The starting design is a 73-residue minibinder that lays its third strand along a strand of an acyltransferase from Verrucomicrobiota, with its second helix resting alongside. All structures and binding outcomes here come from computation, not experiment.

Target sequence: MGDNGQCTIGDFTLLNGALIMAEDRIEIGSYCLVSWNVGLADSDFHPLEPAQRLIDAQALAPYFKNRPGRPTLKTAPVKICDNVWIGMNAVVTKSVEPNVVVAGNPATVVKQFDRRGHGVRRDEFHC

Starting binder: GRTVSAIFNGLPQSMTLFGNDDPELEEELLKEFEEIIRTAKTDKERSKKLNALINKALRHGFYVMLSLQFPSN

Computed backbone of the complex, before any changes:
Amino acid sequence: MGDNGQCTIGDFTLLNGALIMAEDRIEIGSYCLVSWNVGLADSDFHPLEPAQRLIDAQALAPYFKNRPGRPTLKTAPVKICDNVWIGMNAVVTKSVEPNVVVAGNPATVVKQFDRRGHGVRRDEFHC
Amino acid sequence: GRTVSAIFNGLPQSMTLFGNDDPELEEELLKEFEEIIRTAKTDKERSKKLNALINKALRHGFYVMLSLQFPSN
Repeated sequence: MGDNGQCTIGDFTLLNGALIMAEDRIEIGSYCLVSWNVGLADSDFHPLEPAQRLIDAQALAPYFKNRPGRPTLKTAPVKICDNVWIGMNAVVTKSVEPNVVVAGNPATVVKQFDRRGHGVRRDEFHC
Repeated sequence: GRTVSAIFNGLPQSMTLFGNDDPELEEELLKEFEEIIRTAKTDKERSKKLNALINKALRHGFYVMLSLQFPSN
């Protein structure tokens, strides 16, 4: 686990048991609905290369003597833009454009909101 | 991972910390969460303090599970 993670959460955003695993940077915009049991992550947390996988497994074993250091984690910032609805149980690992619904693991866009509707105080939501 | 909850406007707000095995720091951060929810005087102050606390937890190697409403500035 790194010690450099950052997260910001904008106004009017609701989180319902959202797990934030930020090793670098996760930004959540305004007017977002993060539904129950959503995971947000900016890393795969583990390497794919076989030698690195062995080192990582040893480093994480709580009772392994002479544990090595973990391999360097690869990260990329994740920006969830304004007015995003993240469906229940989704896992978001990539940035999300504004005004959409995402679902699944990994999360993908499943709907786009009609931005012309009544009840929105801002004319345009941003990244 | 311990969860703490505090009521705000009749709704529970909660934080759970994972990933760092430092129970004294974990307790300190969770107490901070309760205190912010209980004592912040404006929505702007509460939002600013919550964002700062979340970042403090992340910088100390925790992962954070949140049930929260963020109000207007």

The binder's Val64, Leu66 and Leu68 form backbone hydrogen bonds with the target between Leu15 and Ile20, flanked by binder Tyr63 and Phe70. From the helix, Asn51 and Asn55 hydrogen-bond to the target's backbone, while Leu58 packs nearby. Each trial mutates the current lead, meaning the best binder so far.

Problem: What do S47K in the second helix and L66Q in the third strand do?

Solution: The pair is predicted to be deleterious. Lys47 forms a salt bridge with target Asp11, which serine only grazes, and Gln66 keeps the backbone pairing while touching target Leu15. A polar amide may suit that greasy neighbor poorly, but neither mutation is tested alone.

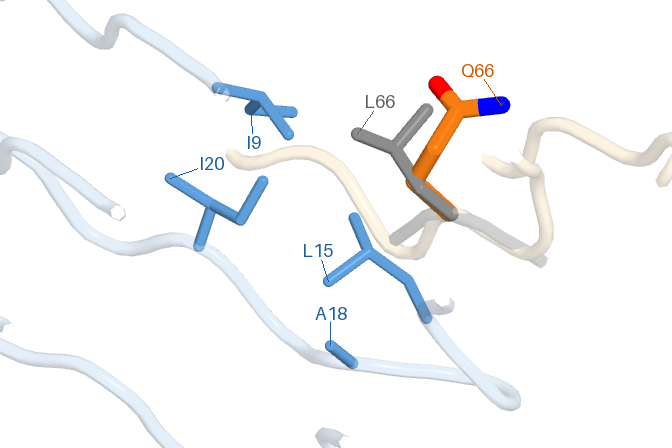
L66Q near target Ile9, Leu15, Ala18 and Ile20, with the old side chain gray, the new one orange and target residues blue. Throughout, dashed lines are the polar contacts of just the one model drawn; some don't hold up in repeat predictions, and the text doesn't count them.

Problem: How do F18Y in the second strand and L68E in the third fare?

Solution: Together they are predicted to be deleterious. Tyr18 rests on target Leu19 as phenylalanine does. Glu68 adds contacts with target Asn16 and Trp36, but binder Leu66 and Ser67 lose their hydrogen bonds to target Gly17, suggesting disturbed strand pairing.

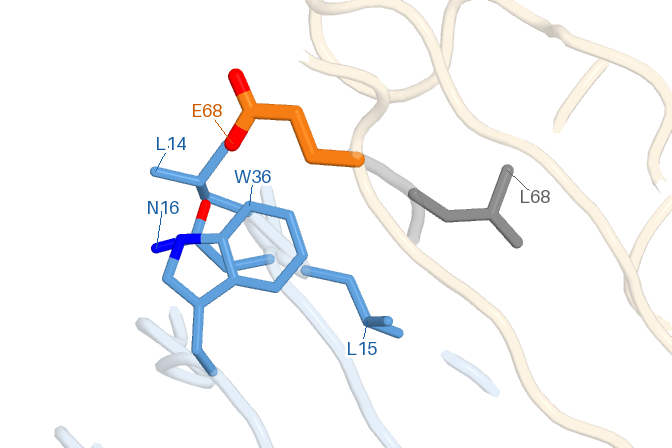
L68E, with the old binder laid onto the new pose, near target Leu14, Leu15, Asn16 and Trp36.

Problem: Does N73K, at the binder's last residue, matter?

Solution: It is predicted to be neutral and is not kept. Asparagine's hydrogen bond to target Asp11 disappears and lysine finds no lasting partner, so that bond probably contributes little.

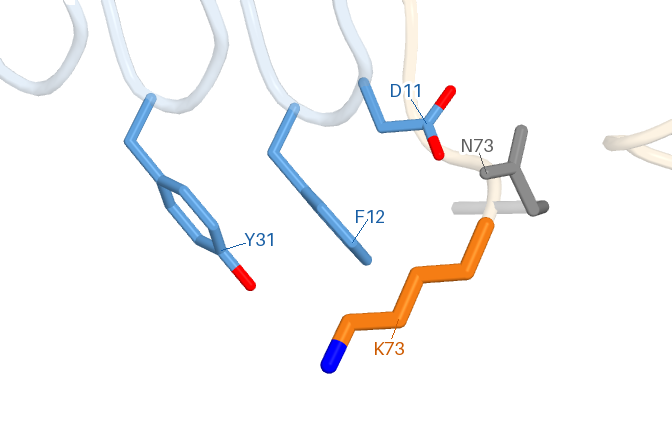
N73K near target Asp11, Phe12 and Tyr31.

Problem: What about S67H in the third strand, together with N73R?

Solution: The predicted effect is neutral. His67 trades a hydrogen bond to target Gly17 for packing against it and Asn16, while Arg73 leaves target Asp11 for Phe12. Binder Gln69 gains a hydrogen bond and Phe70 loses its backbone pairing, so gains and losses may cancel.

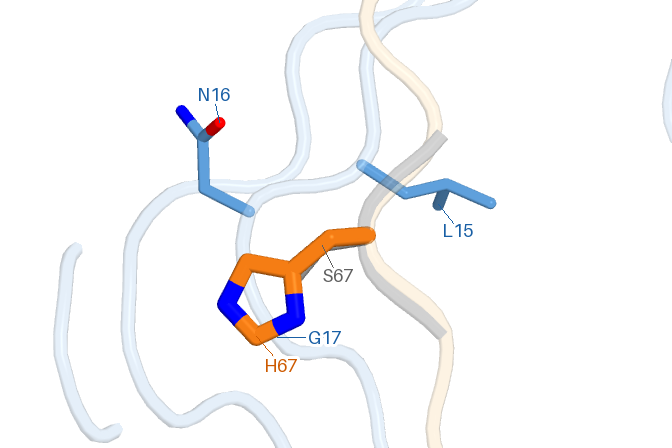
S67H beside target Leu15, Asn16 and Gly17.

Problem: What happens with L58Y in the second helix?

Solution: This mutation is predicted to be deleterious. Leucine fits against target Gly5, Gln6, Cys7 and Ala22. Tyrosine gives up Gln6 and hydrogen-bonds to the backbone of target Ile20, while binder Tyr63 loses target Phe45. The larger ring may shift the binder at a cost the new bond cannot repay.

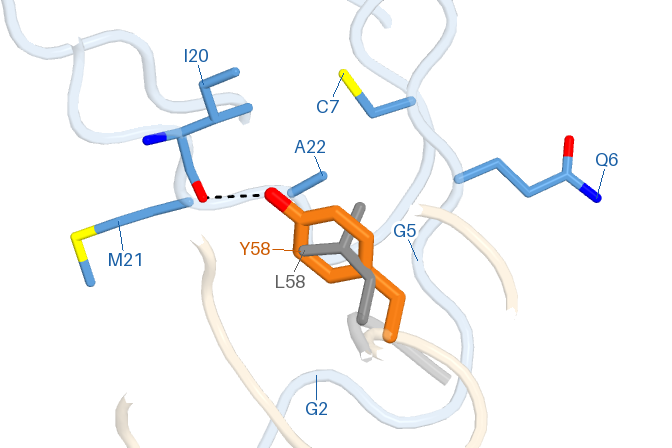
L58Y among target Gly5, Gln6, Cys7, Ile20 and Ala22.

Problem: How does the third strand take Y63L with S67F?

Solution: The combination is predicted to be strongly deleterious. Tyr63 lies against target Met1, Met21, Glu23 and Phe45 and hydrogen-bonds to Glu23, whereas leucine only skims the surface. Phe67 exchanges its hydrogen bond for packing against target Asn16, Gly17 and Trp36. Losing the tyrosine is a plausible cause, though this trial cannot separate the two.

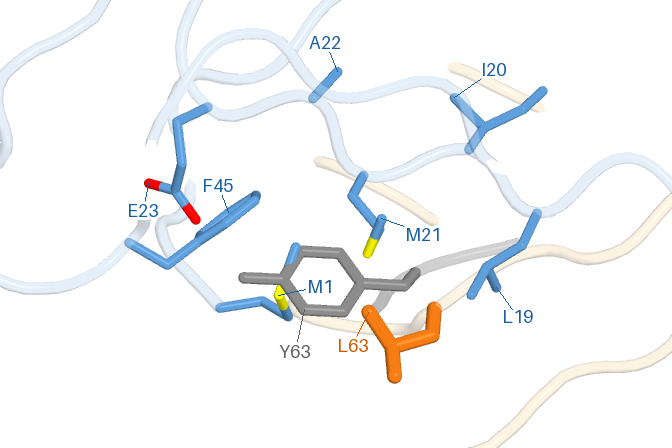
Y63L near target Met1, Met21, Glu23 and Phe45.

Problem: What follows from N55W in the second helix and V64A in the third strand?

Solution: They are predicted to be strongly deleterious. Trp55 leans on target Gln6 but lacks asparagine's hydrogen bond to the backbone of target Cys7. Ala64 keeps its backbone pairing with target Ile20. The lost bond, tryptophan's bulk and alanine's weaker preference for strands could all contribute.

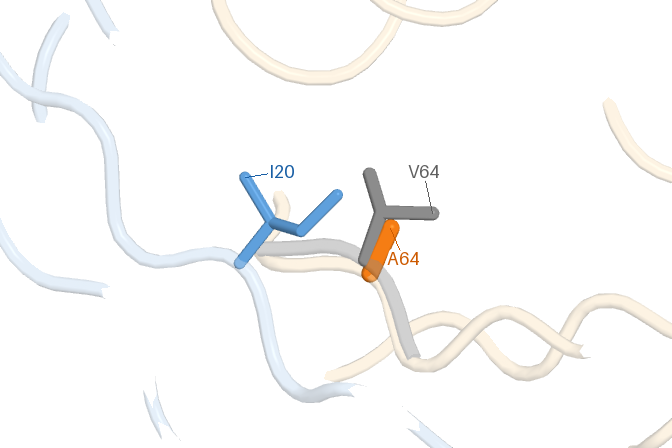
V64A opposite target Ile20.

Problem: Where does G19F, in a loop, take the design when paired with Y63Q?

Solution: The result is predicted to be deleterious. Binder residue 19 hardly reaches the target in either form. Gln63 touches target Met21 and hydrogen-bonds to Glu23 and the Ala22 backbone, but loses the packing against Met1, Glu23 and Phe45. Hydrogen bonds apparently do not replace a broad ring, although Phe19 may share the blame.

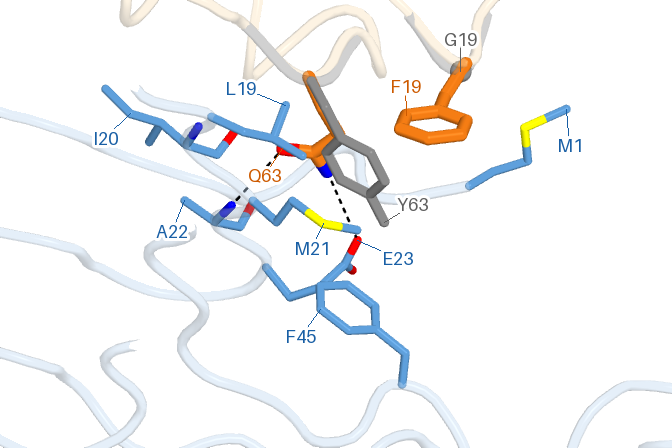
Y63Q and G19F near target Met1, Met21, Ala22, Glu23 and Phe45.

Problem: What do L68I in the third strand and Q69M just beyond it change?

Solution: They are predicted to be neutral, so the starting design remains the current lead. Ile68 preserves the backbone bond to target Leu15 and adds packing there, while Met69 covers target Leu14 as glutamine does. Similar shapes seem to do similar work.

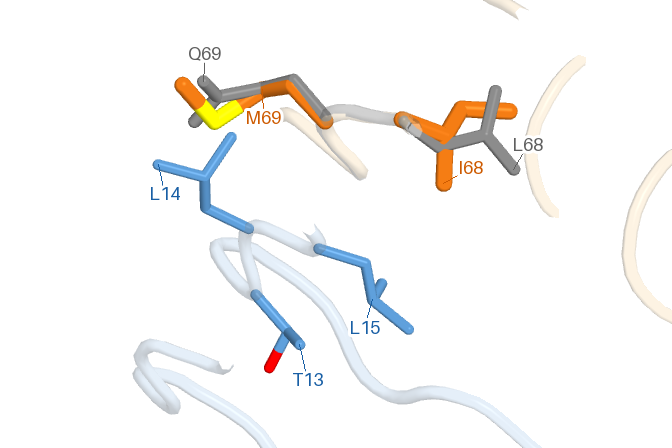
L68I and Q69M beside target Thr13, Leu14 and Leu15.

Problem: What comes of M65R in the third strand and P71R in the tail?

Solution: The pair is predicted to be beneficial, and both enter the current lead. Arg65 retains methionine's packing against target Gly17 and Leu19 and adds hydrogen bonds to the Gly17 backbone and Asn37, as suits a long chain with a polar tip. Arg71 settles against target Phe12, which proline only brushes. Either mutation could supply the gain.

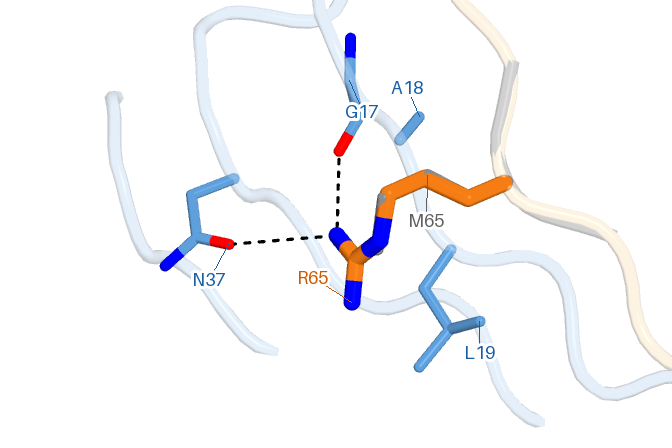
M65R near target Gly17, Ala18, Leu19 and Asn37.

Problem: How does the second helix respond to N51W and N55T?

Solution: These mutations are predicted to be deleterious. Thr55 still hydrogen-bonds to the backbone of target Cys7, but Trp51 lies on target Thr8 without asparagine's bond to the Ile9 backbone. Binder Tyr63 also loses its packing against target Glu23. Position 51 is the likelier culprit, though it is not isolated.

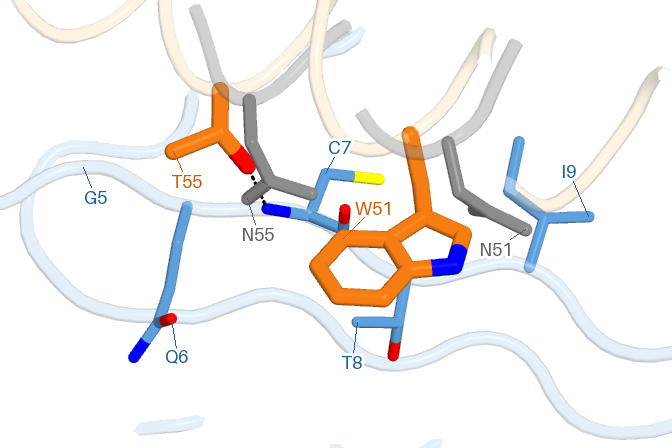
N51W and N55T along target Gln6, Cys7, Thr8 and Ile9.

Problem: What does S67T do in the third strand?

Solution: It is predicted to be beneficial and joins the current lead. Threonine keeps serine's hydrogen bond to the backbone of target Gly17. Binder Leu68 now packs against target Leu15, and binder Gln69 bonds to target Asn16. Binder Phe70 gives up its backbone pairing and target Ile9, and packs against target Phe12. Threonine's branched side chain may steady the strand.

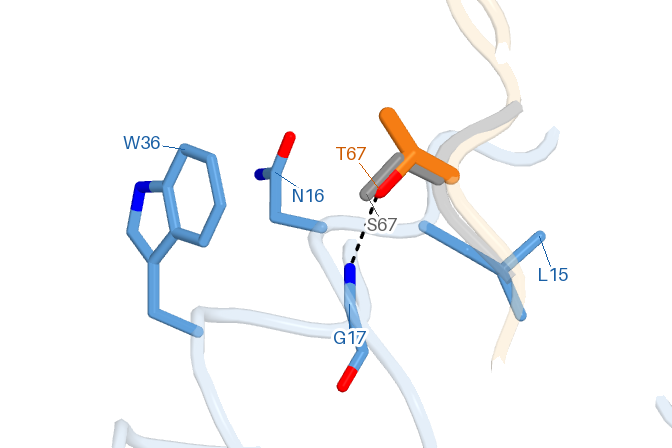
S67T near target Leu15, Asn16, Gly17 and Trp36.

Problem: What is the effect of K48E in the second helix with Q69F in the tail?

Solution: It is predicted to be neutral, and neither is kept. Binder residue 48 has no stable target contact either way. Phe69 still covers target Leu14 but cannot hydrogen-bond to Asn16, and binder Asn51 loses its bond too. New packing by binder Val64, Leu66 and Phe70 may compensate.

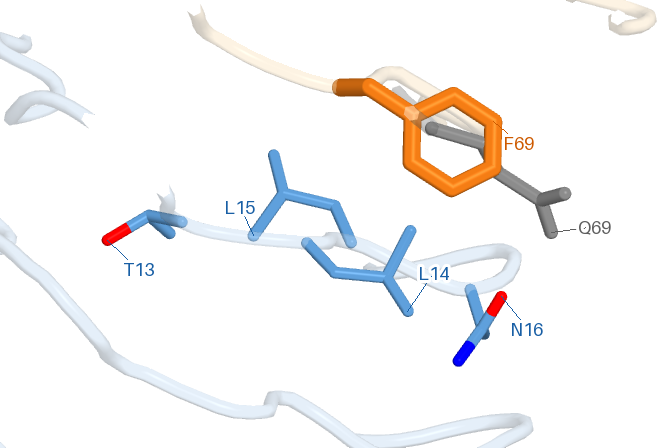
Q69F beside target Thr13, Leu14, Leu15 and Asn16.

Problem: How does Y63L fare on its own?

Solution: It is predicted to be strongly deleterious. Leucine touches target Met1 and Met21 but loses Phe45 and both the packing and the hydrogen bond with Glu23. With no second mutation involved, the loss traces to position 63, probably because leucine lacks the ring's reach and its hydroxyl.

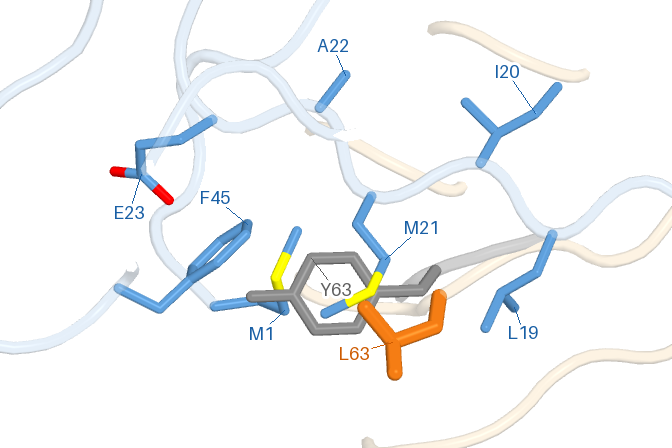
Y63L with target Met1, Met21, Glu23 and Phe45.

Problem: Does H60N in the second helix make a difference?

Solution: The change is predicted to be neutral, and the current lead stands. Neither histidine nor asparagine holds a contact with the target, which likely explains the indifference.

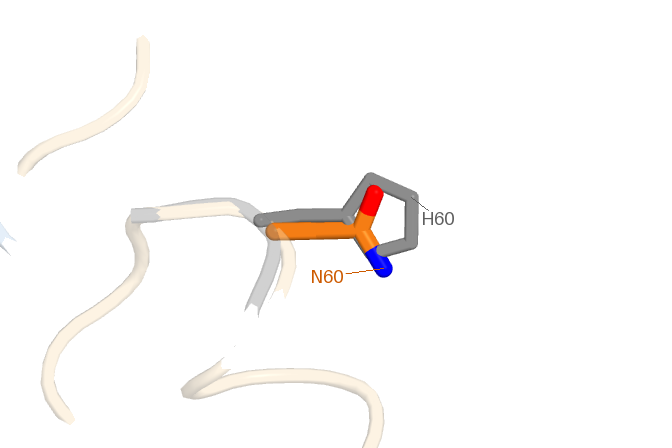
H60N, with no target residue close enough to be drawn.

Problem: And what of I54Y in the same helix?

Solution: Tyrosine here is predicted to be deleterious. Ile54 sits against target Cys7, whereas Tyr54 meets target Ile9 instead, and binder Phe70 loses target Leu14. As at position 58, a large ring may fit less well than a compact aliphatic side chain.

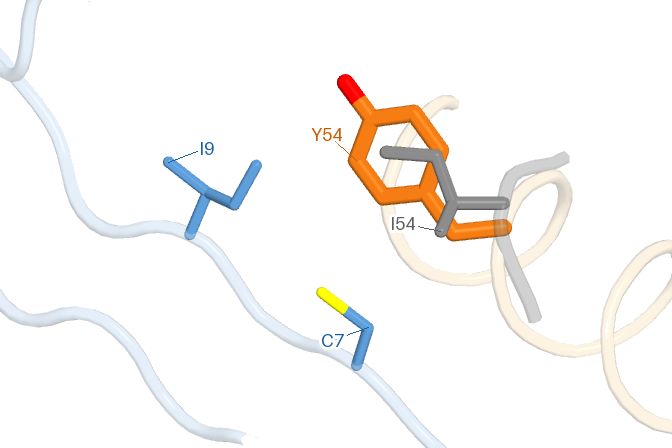
I54Y near target Cys7 and Ile9.

The best design overall carries M65R, P71R and S67T, which together are predicted to be strongly beneficial relative to the start, and its interface is modelled with confidence.

Final binder: GRTVSAIFNGLPQSMTLFGNDDPELEEELLKEFEEIIRTAKTDKERSKKLNALINKALRHGFYVRLTLQFRSN

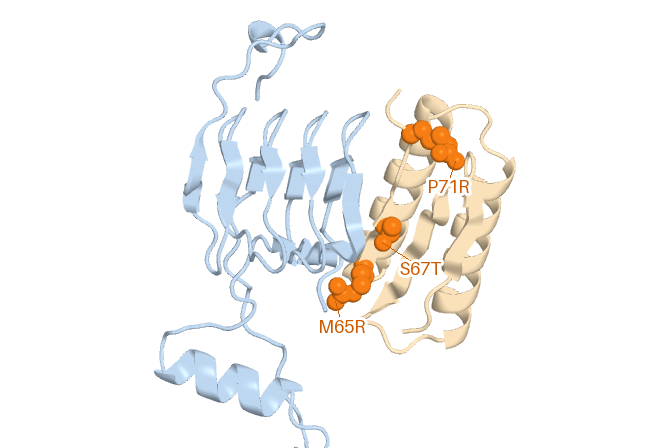
The whole final complex, with the target pale blue, the binder pale orange and the side chains that differ from the start as orange spheres.

Against this target, the predictions favor a binder strand whose positions 64, 66 and 68 pair with the target backbone from Leu15 to Ile20. The clearest side-chain preference is binder Tyr63, whose ring covers target Met21 and Phe45 while it hydrogen-bonds to Glu23. Threonine is favored at 67, bonding to target Gly17. Arginines at 65 and 71 are favored as a pair, though only Arg65 keeps a steady contact in the final model, with target Gly17 and Leu19.

On the binder's helix, the predictions favor aliphatic Ile54 and Leu58, with small hydrogen-bonding residues at 51 and 55. Positions 48, 60, 69 and 73 appear tolerant of the changes tried. The predictions argue against leucine at 63 and tyrosine at 54 or 58. Less certainly, since these appear only in pairs, they also disfavor glutamine at 63, tryptophan at 51 or 55, and polar replacements for the leucines at 66 and 68.